Scientist: The target is an acyl carrier protein from Okeania: MNEQRTEQYYELIDKLVKCPNGKEPDVLDENIELVDAGFVSVLMQVGQAQIHHGNQDGAKFLFHLARELAKQLGLYPDPEAATTPAH

The starting antibody Fv, numbered sequentially along each chain (H: heavy, L: light, target unprefixed), is: VH: QVQLVESGGGVVQPGRSLRLSCAASGFTFDKALMHWVRQAPGKGLEWVAVIIDVLDYEYSVDSVKGRFTISRDNSKNTLFLQMNSLRAEDTAVYYCAKFDLVNIGSDLDFVWGQGTTVTVSS VL: QSVLTQPPSVSAAPGQKVTISCSGSSSIMEVLGISWYQQLPGTAPKLLIYDNNKRASGIPDRFSGSKSGTSTTLGITGLQTGDEADYYCGTNDFAYLRRVFGGGTKLTVL

Folding the sequences together gives this model.
Amino acid sequence: MNEQRTEQYYELIDKLVKCPNGKEPDVLDENIELVDAGFVSVLMQVGQAQIHHGNQDGAKFLFHLARELAKQLGLYPDPEAATTPAH
Amino acid sequence: QVQLVESGGGVVQPGRSLRLSCAASGFTFDKALMHWVRQAPGKGLEWVAVIIDVLDYEYSVDSVKGRFTISRDNSKNTLFLQMNSLRAEDTAVYYCAKFDLVNIGSDLDFVWGQGTTVTVSS
Amino acid sequence: QSVLTQPPSVSAAPGQKVTISCSGSSSIMEVLGISWYQQLPGTAPKLLIYDNNKRASGIPDRFSGSKSGTSTTLGITGLQTGDEADYYCGTNDFAYLRRVFGGGTKLTVL
Repeated sequence: MNEQRTEQYYELIDKLVKCPNGKEPDVLDENIELVDAGFVSVLMQVGQAQIHHGNQDGAKFLFHLARELAKQLGLYPDPEAATTPAH
Repeated sequence: QVQLVESGGGVVQPGRSLRLSCAASGFTFDKALMHWVRQAPGKGLEWVAVIIDVLDYEYSVDSVKGRFTISRDNSKNTLFLQMNSLRAEDTAVYYCAKFDLVNIGSDLDFVWGQGTTVTVSS
Repeated sequence: QSVLTQPPSVSAAPGQKVTISCSGSSSIMEVLGISWYQQLPGTAPKLLIYDNNKRASGIPDRFSGSKSGTSTTLGITGLQTGDEADYYCGTNDFAYLRRVFGGGTKLTVL
């Protein structure tokens, strides 16, 4: 993962954290090209950092988002989940 | 330094219960992700359960769901595993472990205890 | 049943090199870093490698890790009789916030 891509992931996380509640789907739709396995990995890394800083709400949000996106991307070990085509 | 010490293992009959304890020191316990991992005689490592207080999250392997409960007492820096309805297949060394979700900076996030032995037999 | 696949055994002579592979699905292997553990008989596992290729404190540089896609490799050079142990790969499954391990590889130094 290159440095520019990593910076784009952090910028997207910052937008998601700061956007009004309920606007997260809109922010994700506007940045769909960044929503991949790399983004899920960075969400987990940032979420873990929030645990160590004691930010319980931030950590819960980021882990919840990572798990929901992983389901949509078919990243679960269930082979049936991995076959859903994008439309 | 970071230290984990398990206790509470023993020999019990099938269908009985045991409670394992893990005393923790050398780190901020309430912020740590804590796990139980077991190893049956002559077998590999099997993850059993995790507790993450910050997320109000607990999860366990399917084979122990409904029988084992992971918990912690942050005021005493102690992790627990309550094991009910024990079966012969639960015979193992049980390790307490501190594992973070990702490893971004330190090997101190990969700590094991010495293990405590549980034997389930008639 | 192991989520990560390792060969059940490998062997080599003292002074030689051996590699131990670990593979799994993309959902397990491509998101979070891989760790490697050494388990000597009768002891708890000991961390060798974390984050795919970073050595734990006190681990000599003859131990190395690498990752390519869904496959990882632990490399051991200059084999010593004291390296005879079981070796496990491990990683986190972020979907369920759980740890997963390979089935283990027994290294014999002949």

Colleague: Every structure and outcome here is computed, not measured in an assay.

Scientist: Is the interaction likely to be reinforced by histidine in place of H:Val54?

Colleague: No, it is predicted to be greatly undermined. In CDR-H2, valine rests against Ile51 and Gln56, and its backbone hydrogen-bonds to Gln56. The variant has no reliable pose, but a larger, polar ring probably fits poorly there.

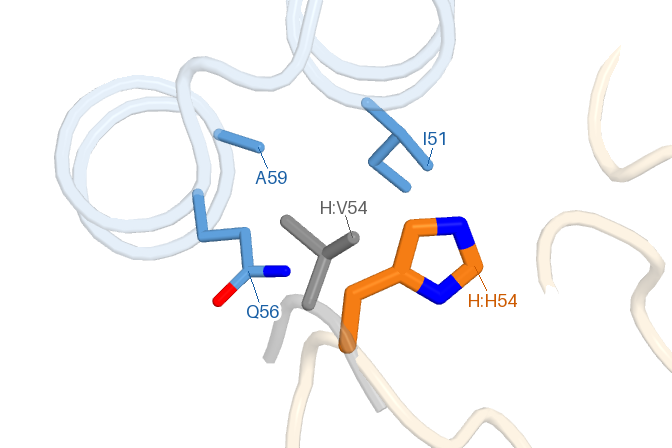
Histidine (orange) in place of H:Val54 (gray), with target Ile51, Gln56 and Ala59 (blue). In every panel, a dashed line is a polar contact in that particular model; the text goes by what most predictions agree on, which may be fewer bonds.

Scientist: True or false: with isoleucine in place of L:Tyr96, the candidate is predicted to bind less tightly than the baseline.

Colleague: False; predicted binding is roughly equal, so the starting design stays. This CDR-L3 tyrosine only grazes Pro77, and isoleucine only brushes Ala81, suggesting neither contributes much.

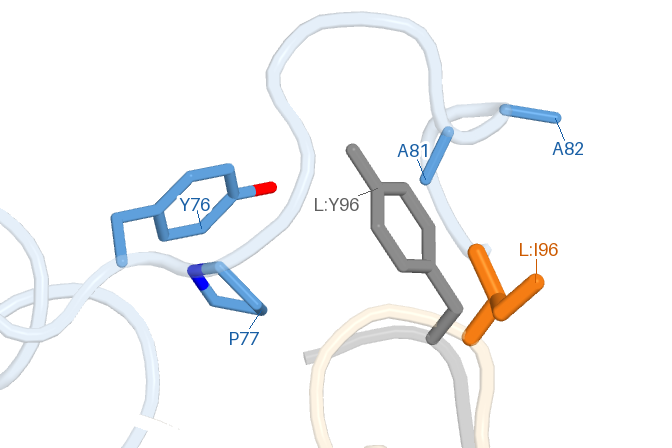
Isoleucine in place of L:Tyr96, with target Pro77 and Ala81.

Scientist: Would one expect poorer binding with histidine in place of H:Leu101, methionine in place of L:Ala95 and glutamate in place of L:Tyr96?

Colleague: Yes, weaker binding is predicted. The CDR-H3 leucine lies against Met44 and Phe63, while the alanine touches Tyr76 and hydrogen-bonds to Arg67 through its backbone. Histidine may suit that hydrophobic patch poorly, but the new pose is uncertain and no edit can be singled out.

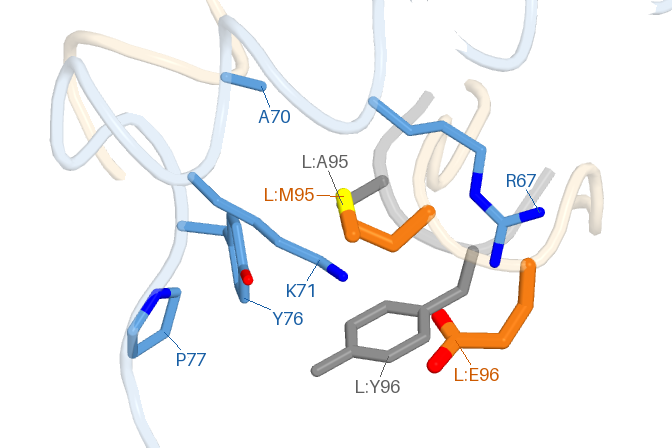
Methionine in place of L:Ala95 and glutamate in place of L:Tyr96, with target Arg67, Tyr76 and Pro77.

Scientist: Does glycine in place of H:Asp100 weaken or strengthen binding?

Colleague: It weakens predicted binding. This CDR-H3 aspartate contacts Gln48 and hydrogen-bonds to His52. The candidate cannot be placed reliably, but glycine has no side chain for either job and may loosen the loop.

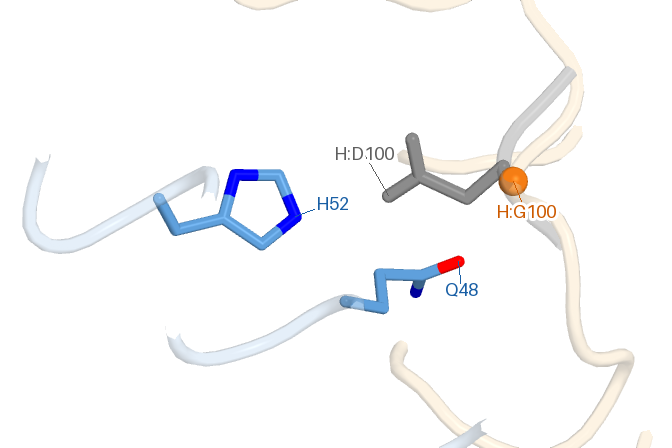
Glycine in place of H:Asp100, with target Gln48 and His52.

Scientist: Serine in place of H:Val102: good idea or bad idea?

Colleague: Bad idea; predicted binding drops. The CDR-H3 valine sits against Met44 and Gln45, its backbone hydrogen-bonded to Gln48. Serine's contacts are unresolved, though a small polar group would presumably cover the methionine less well.

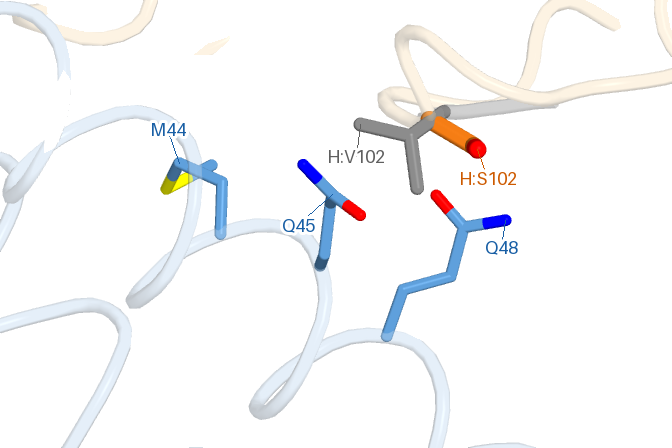
Serine in place of H:Val102, with target Met44, Gln45 and Gln48.

Scientist: Is isoleucine in place of L:Ser27 likely to reinforce the interaction?

Colleague: No, it is expected to undermine it. This CDR-L1 serine touches Leu75 and Tyr76 and hydrogen-bonds to the Leu75 backbone. Losing the hydroxyl or adding bulk could be responsible, but there is no dependable pose to tell.

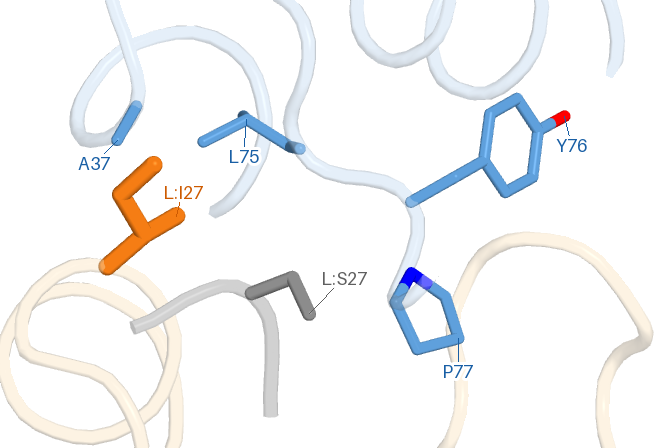
Isoleucine in place of L:Ser27, overlaid on the earlier pose, with target Leu75 and Tyr76.

Scientist: True or false: methionine in place of L:Ser26 makes modelled binding less tight.

Colleague: False; the candidate is predicted to bind more tightly and becomes the baseline. Neither residue makes a lasting target contact from this CDR-L1 position, but the pose shifts. L:Ile28 now meets Leu75, L:Ser27 loses its contact and hydrogen bond there, and L:Val31 loses its backbone bond to Ser41. H:Asp62 also approaches the similarly charged Glu80. The benefit seems indirect, perhaps from the new hydrophobic contact.

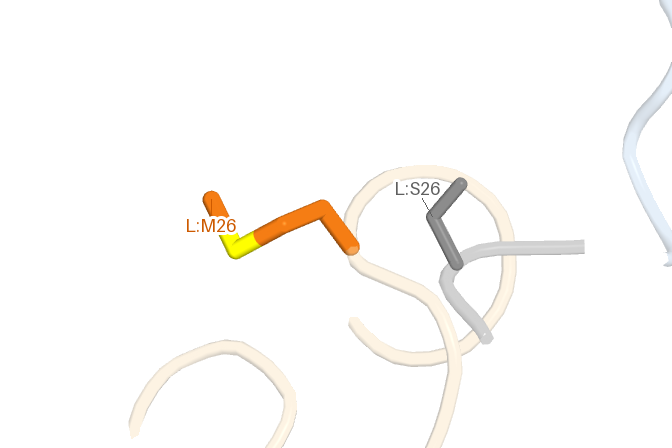
Methionine in place of L:Ser26, the old binder overlaid on the new pose, with no target residue close enough to draw.

Scientist: Would one expect poorer binding with leucine in place of H:Asp100?

Colleague: Yes, weaker binding is expected. Both residues touch Gln48, and this baseline already lacks the His52 bond. Elsewhere, the light chain gains contacts while H:Tyr57 loses Arg67 and H:Val102 loses Gln45. Since glycine also fares worse, aspartate may help shape the loop.

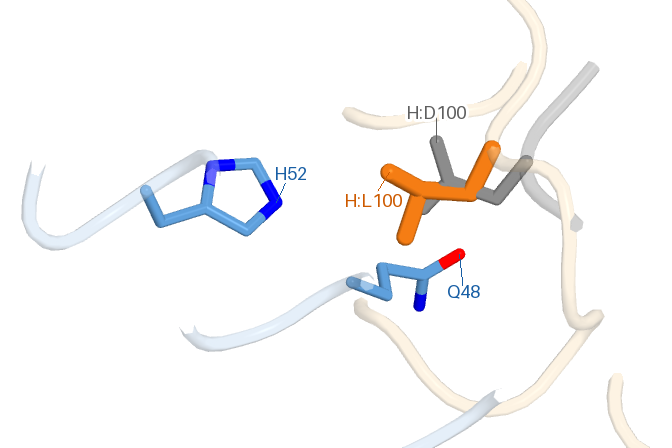
Leucine in place of H:Asp100, with target Gln48 and His52.

Scientist: Does glutamine in place of H:Leu55 weaken or strengthen binding?

Colleague: It sharply weakens modelled binding. This CDR-H2 leucine nestles among Ala59, Lys60 and Phe63. No trustworthy pose emerges for glutamine, whose amide probably suits that largely nonpolar surface poorly.

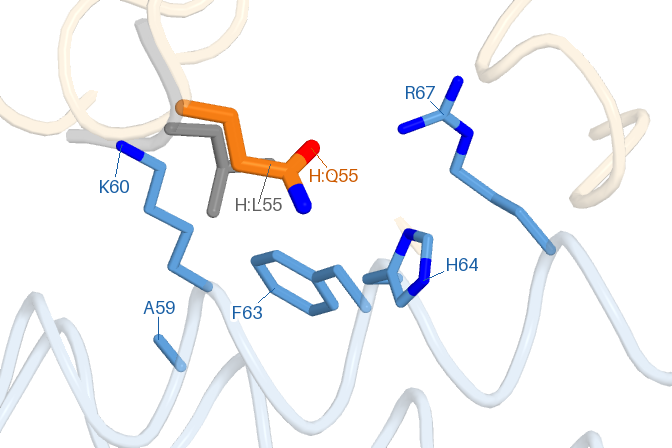
Glutamine in place of H:Leu55, with target Ala59, Lys60 and Phe63.

Scientist: Tyrosine in place of L:Gly33: good idea or bad?

Colleague: Good idea; predicted affinity rises, and the edit is kept. The CDR-L1 glycine has no consistent target contact, whereas tyrosine just reaches Gln45. L:Phe94 gains contact with Ser41, while L:Ala95 gives up Tyr76 and its bond to Arg67. These mixed changes do not clearly explain the gain.

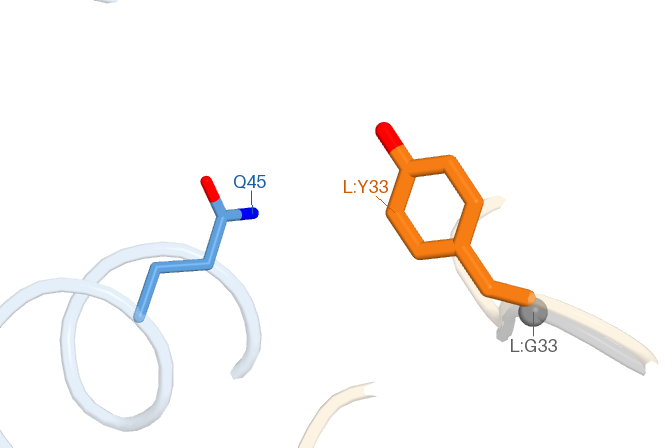
Tyrosine in place of L:Gly33, with target Gln45.

Scientist: Is the interaction likely to be reinforced by tyrosine in place of L:Phe94?

Colleague: Yes, reinforcement is predicted, and this becomes the baseline. Either CDR-L3 ring lies against Val40, Ser41, Met44 and Tyr76, with a backbone hydrogen bond to Tyr76. The hydroxyl has no evident new partner, but H:Asp62 is no longer close to Glu80, which may ease repulsion.

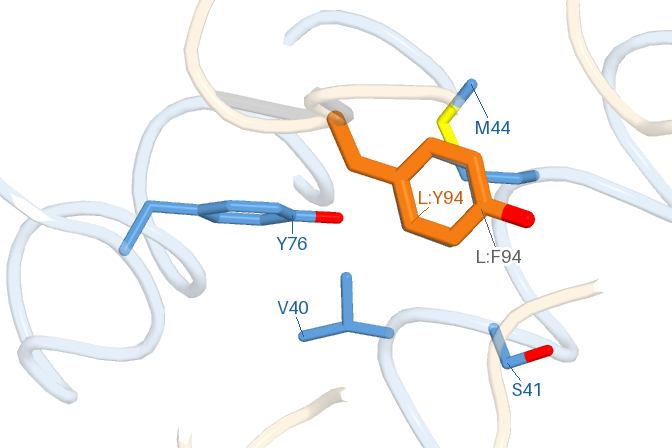
Tyrosine in place of L:Phe94, with target Val40, Ser41, Met44 and Tyr76.

Scientist: True or false: tryptophan in place of L:Ala95 loosens predicted binding.

Colleague: True, computed binding is far weaker. Alanine touches only Lys71; tryptophan adds Arg67, Tyr76 and Pro79, plus a backbone bond to Arg67. However, the pose shifts, parting H:Tyr57 from Arg67 and costing L:Asn92 and L:Asp93 their hold on Tyr76. The bulky ring apparently gains contacts at other residues' expense.

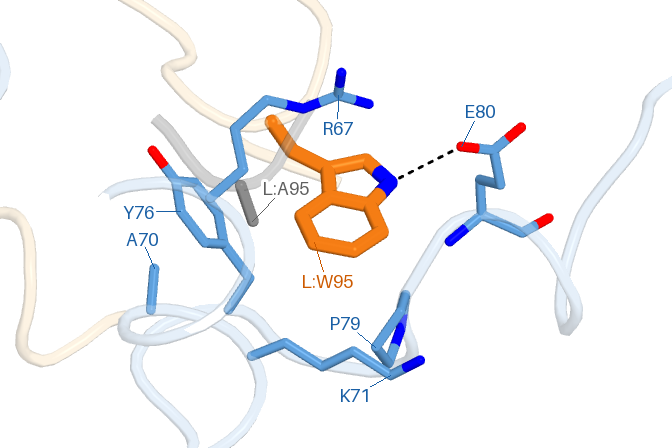
Tryptophan in place of L:Ala95, with target Arg67, Lys71, Tyr76 and Pro79.

Scientist: Would one expect poorer binding with isoleucine in place of L:Asp93?

Colleague: Yes, much weaker binding is predicted. The aspartate lies against Tyr76, and isoleucine's placement is uncertain. Aspartate may support the CDR-L3 turn in a way a branched hydrocarbon cannot.

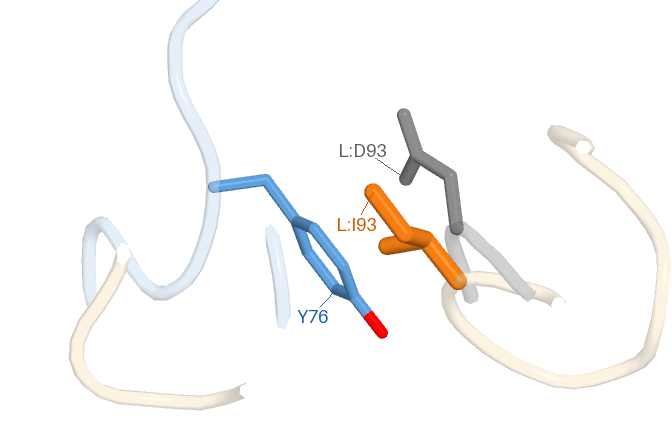
Isoleucine in place of L:Asp93, overlaid on the earlier pose, with target Tyr76.

Scientist: On the current baseline, does glutamine in place of H:Leu55 weaken or strengthen binding?

Colleague: Again it greatly weakens predicted binding. Leucine contacts Ala59, Lys60 and Phe63, while glutamine keeps no stable hold on the target, supporting a need for hydrophobic character here.

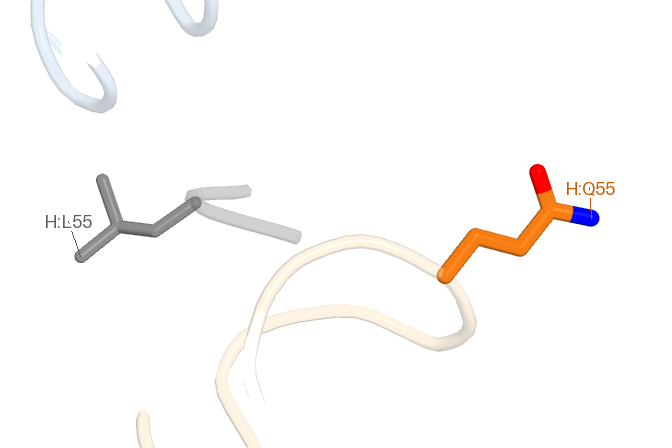
Glutamine in place of H:Leu55, the old binder overlaid on the new pose, with no target residue close enough to draw.

Scientist: Glycine in place of H:Ile104, aspartate in place of H:Leu108 and tyrosine in place of H:Phe110: good idea or bad?

Colleague: Good idea; computed affinity rises, and all three carry forward. None of these CDR-H3 positions steadily touches the target in either baseline or candidate, but H:Asn103 gains a backbone hydrogen bond to Gln48. The loop may settle differently, though no individual edit can take credit.

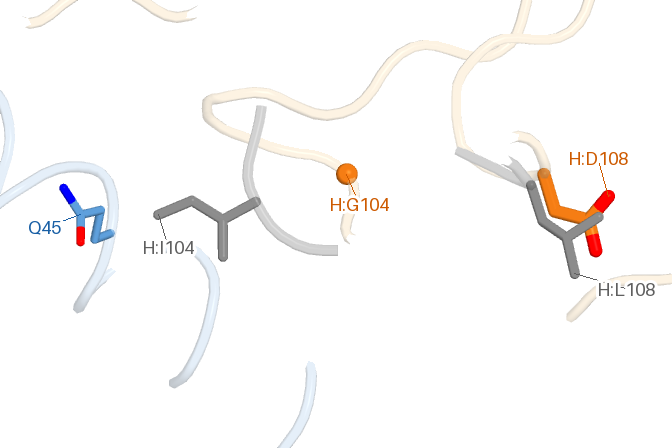
Aspartate in place of H:Leu108 and glycine in place of H:Ile104, with target Gln45.

Scientist: Is the interaction likely to be reinforced by phenylalanine in place of H:Val54, phenylalanine in place of L:Tyr94 and tryptophan in place of L:Arg99?

Colleague: No, it is predicted to be severely undermined. H:Phe54 keeps Ile51 but loses the backbone bond to Gln56, L:Phe94 loses Val40, and neither residue at L:99 engages the target steadily. H:Leu55 also loses Ala59 and L:Leu97 loses Met44, though L:Ala95 gains Tyr76. Crowding at H:54 would fit the histidine result, and tyrosine is already favored at L:94, but the effects cannot be separated.

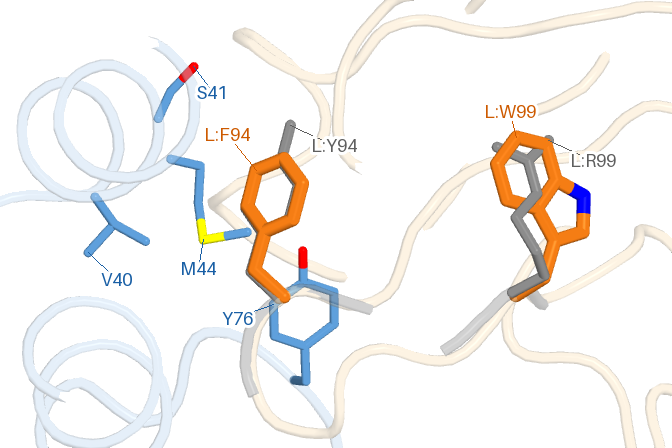
Phenylalanine in place of L:Tyr94 and tryptophan in place of L:Arg99, with target Val40, Met44 and Tyr76.

Scientist: Which design is best overall?

Colleague: The one carrying L:Met26, L:Tyr33, L:Tyr94, H:Gly104, H:Asp108 and H:Tyr110, which has a confidently modelled interface and far better predicted binding than the start: VH: QVQLVESGGGVVQPGRSLRLSCAASGFTFDKALMHWVRQAPGKGLEWVAVIIDVLDYEYSVDSVKGRFTISRDNSKNTLFLQMNSLRAEDTAVYYCAKFDLVNGGSDDDYVWGQGTTVTVSS VL: QSVLTQPPSVSAAPGQKVTISCSGSMSIMEVLYISWYQQLPGTAPKLLIYDNNKRASGIPDRFSGSKSGTSTTLGITGLQTGDEADYYCGTNDYAYLRRVFGGGTKLTVL

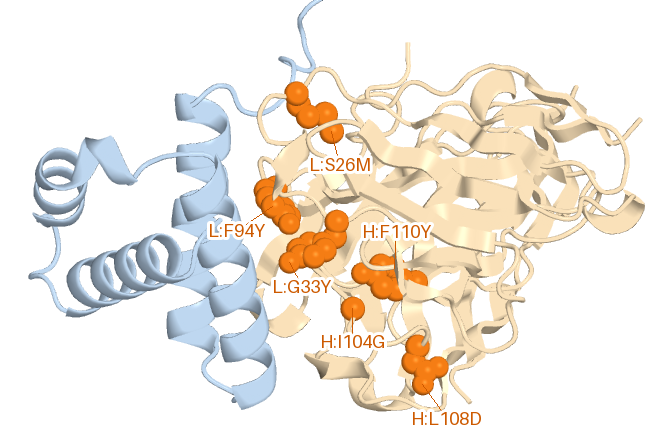
The final complex, target pale blue and binder pale orange, with side chains that differ from the start as orange spheres.

Scientist: What does this target want from a binder?

Colleague: On the heavy chain, the predictions favor aliphatic side chains: H:Val54 against Ile51, H:Leu55 and H:Leu101 against Phe63, and H:Leu101 and H:Val102 over Met44. Around them, H:Asp56 forms a salt bridge with Lys60, H:Tyr57 rests on Arg67, and the CDR-H3 backbone hydrogen-bonds to Gln48.

On the light chain, they favor tyrosine at L:94 over Val40 and Met44, and hydrophobic L:Leu97 against Met44 and Phe63. Target Tyr76 ends up surrounded by L:Met26, L:Ile28, L:Leu32 and L:Asp93, with backbone bonds from L:Asn92 and L:Tyr94. Positions with little direct contact are worth exploring, since several gains arise there.

The predictions disfavor polar replacements at the aliphatic heavy-chain contacts, bulky rings at H:54 or L:95, isoleucine at L:27, and giving up the aspartates at H:100 and L:93.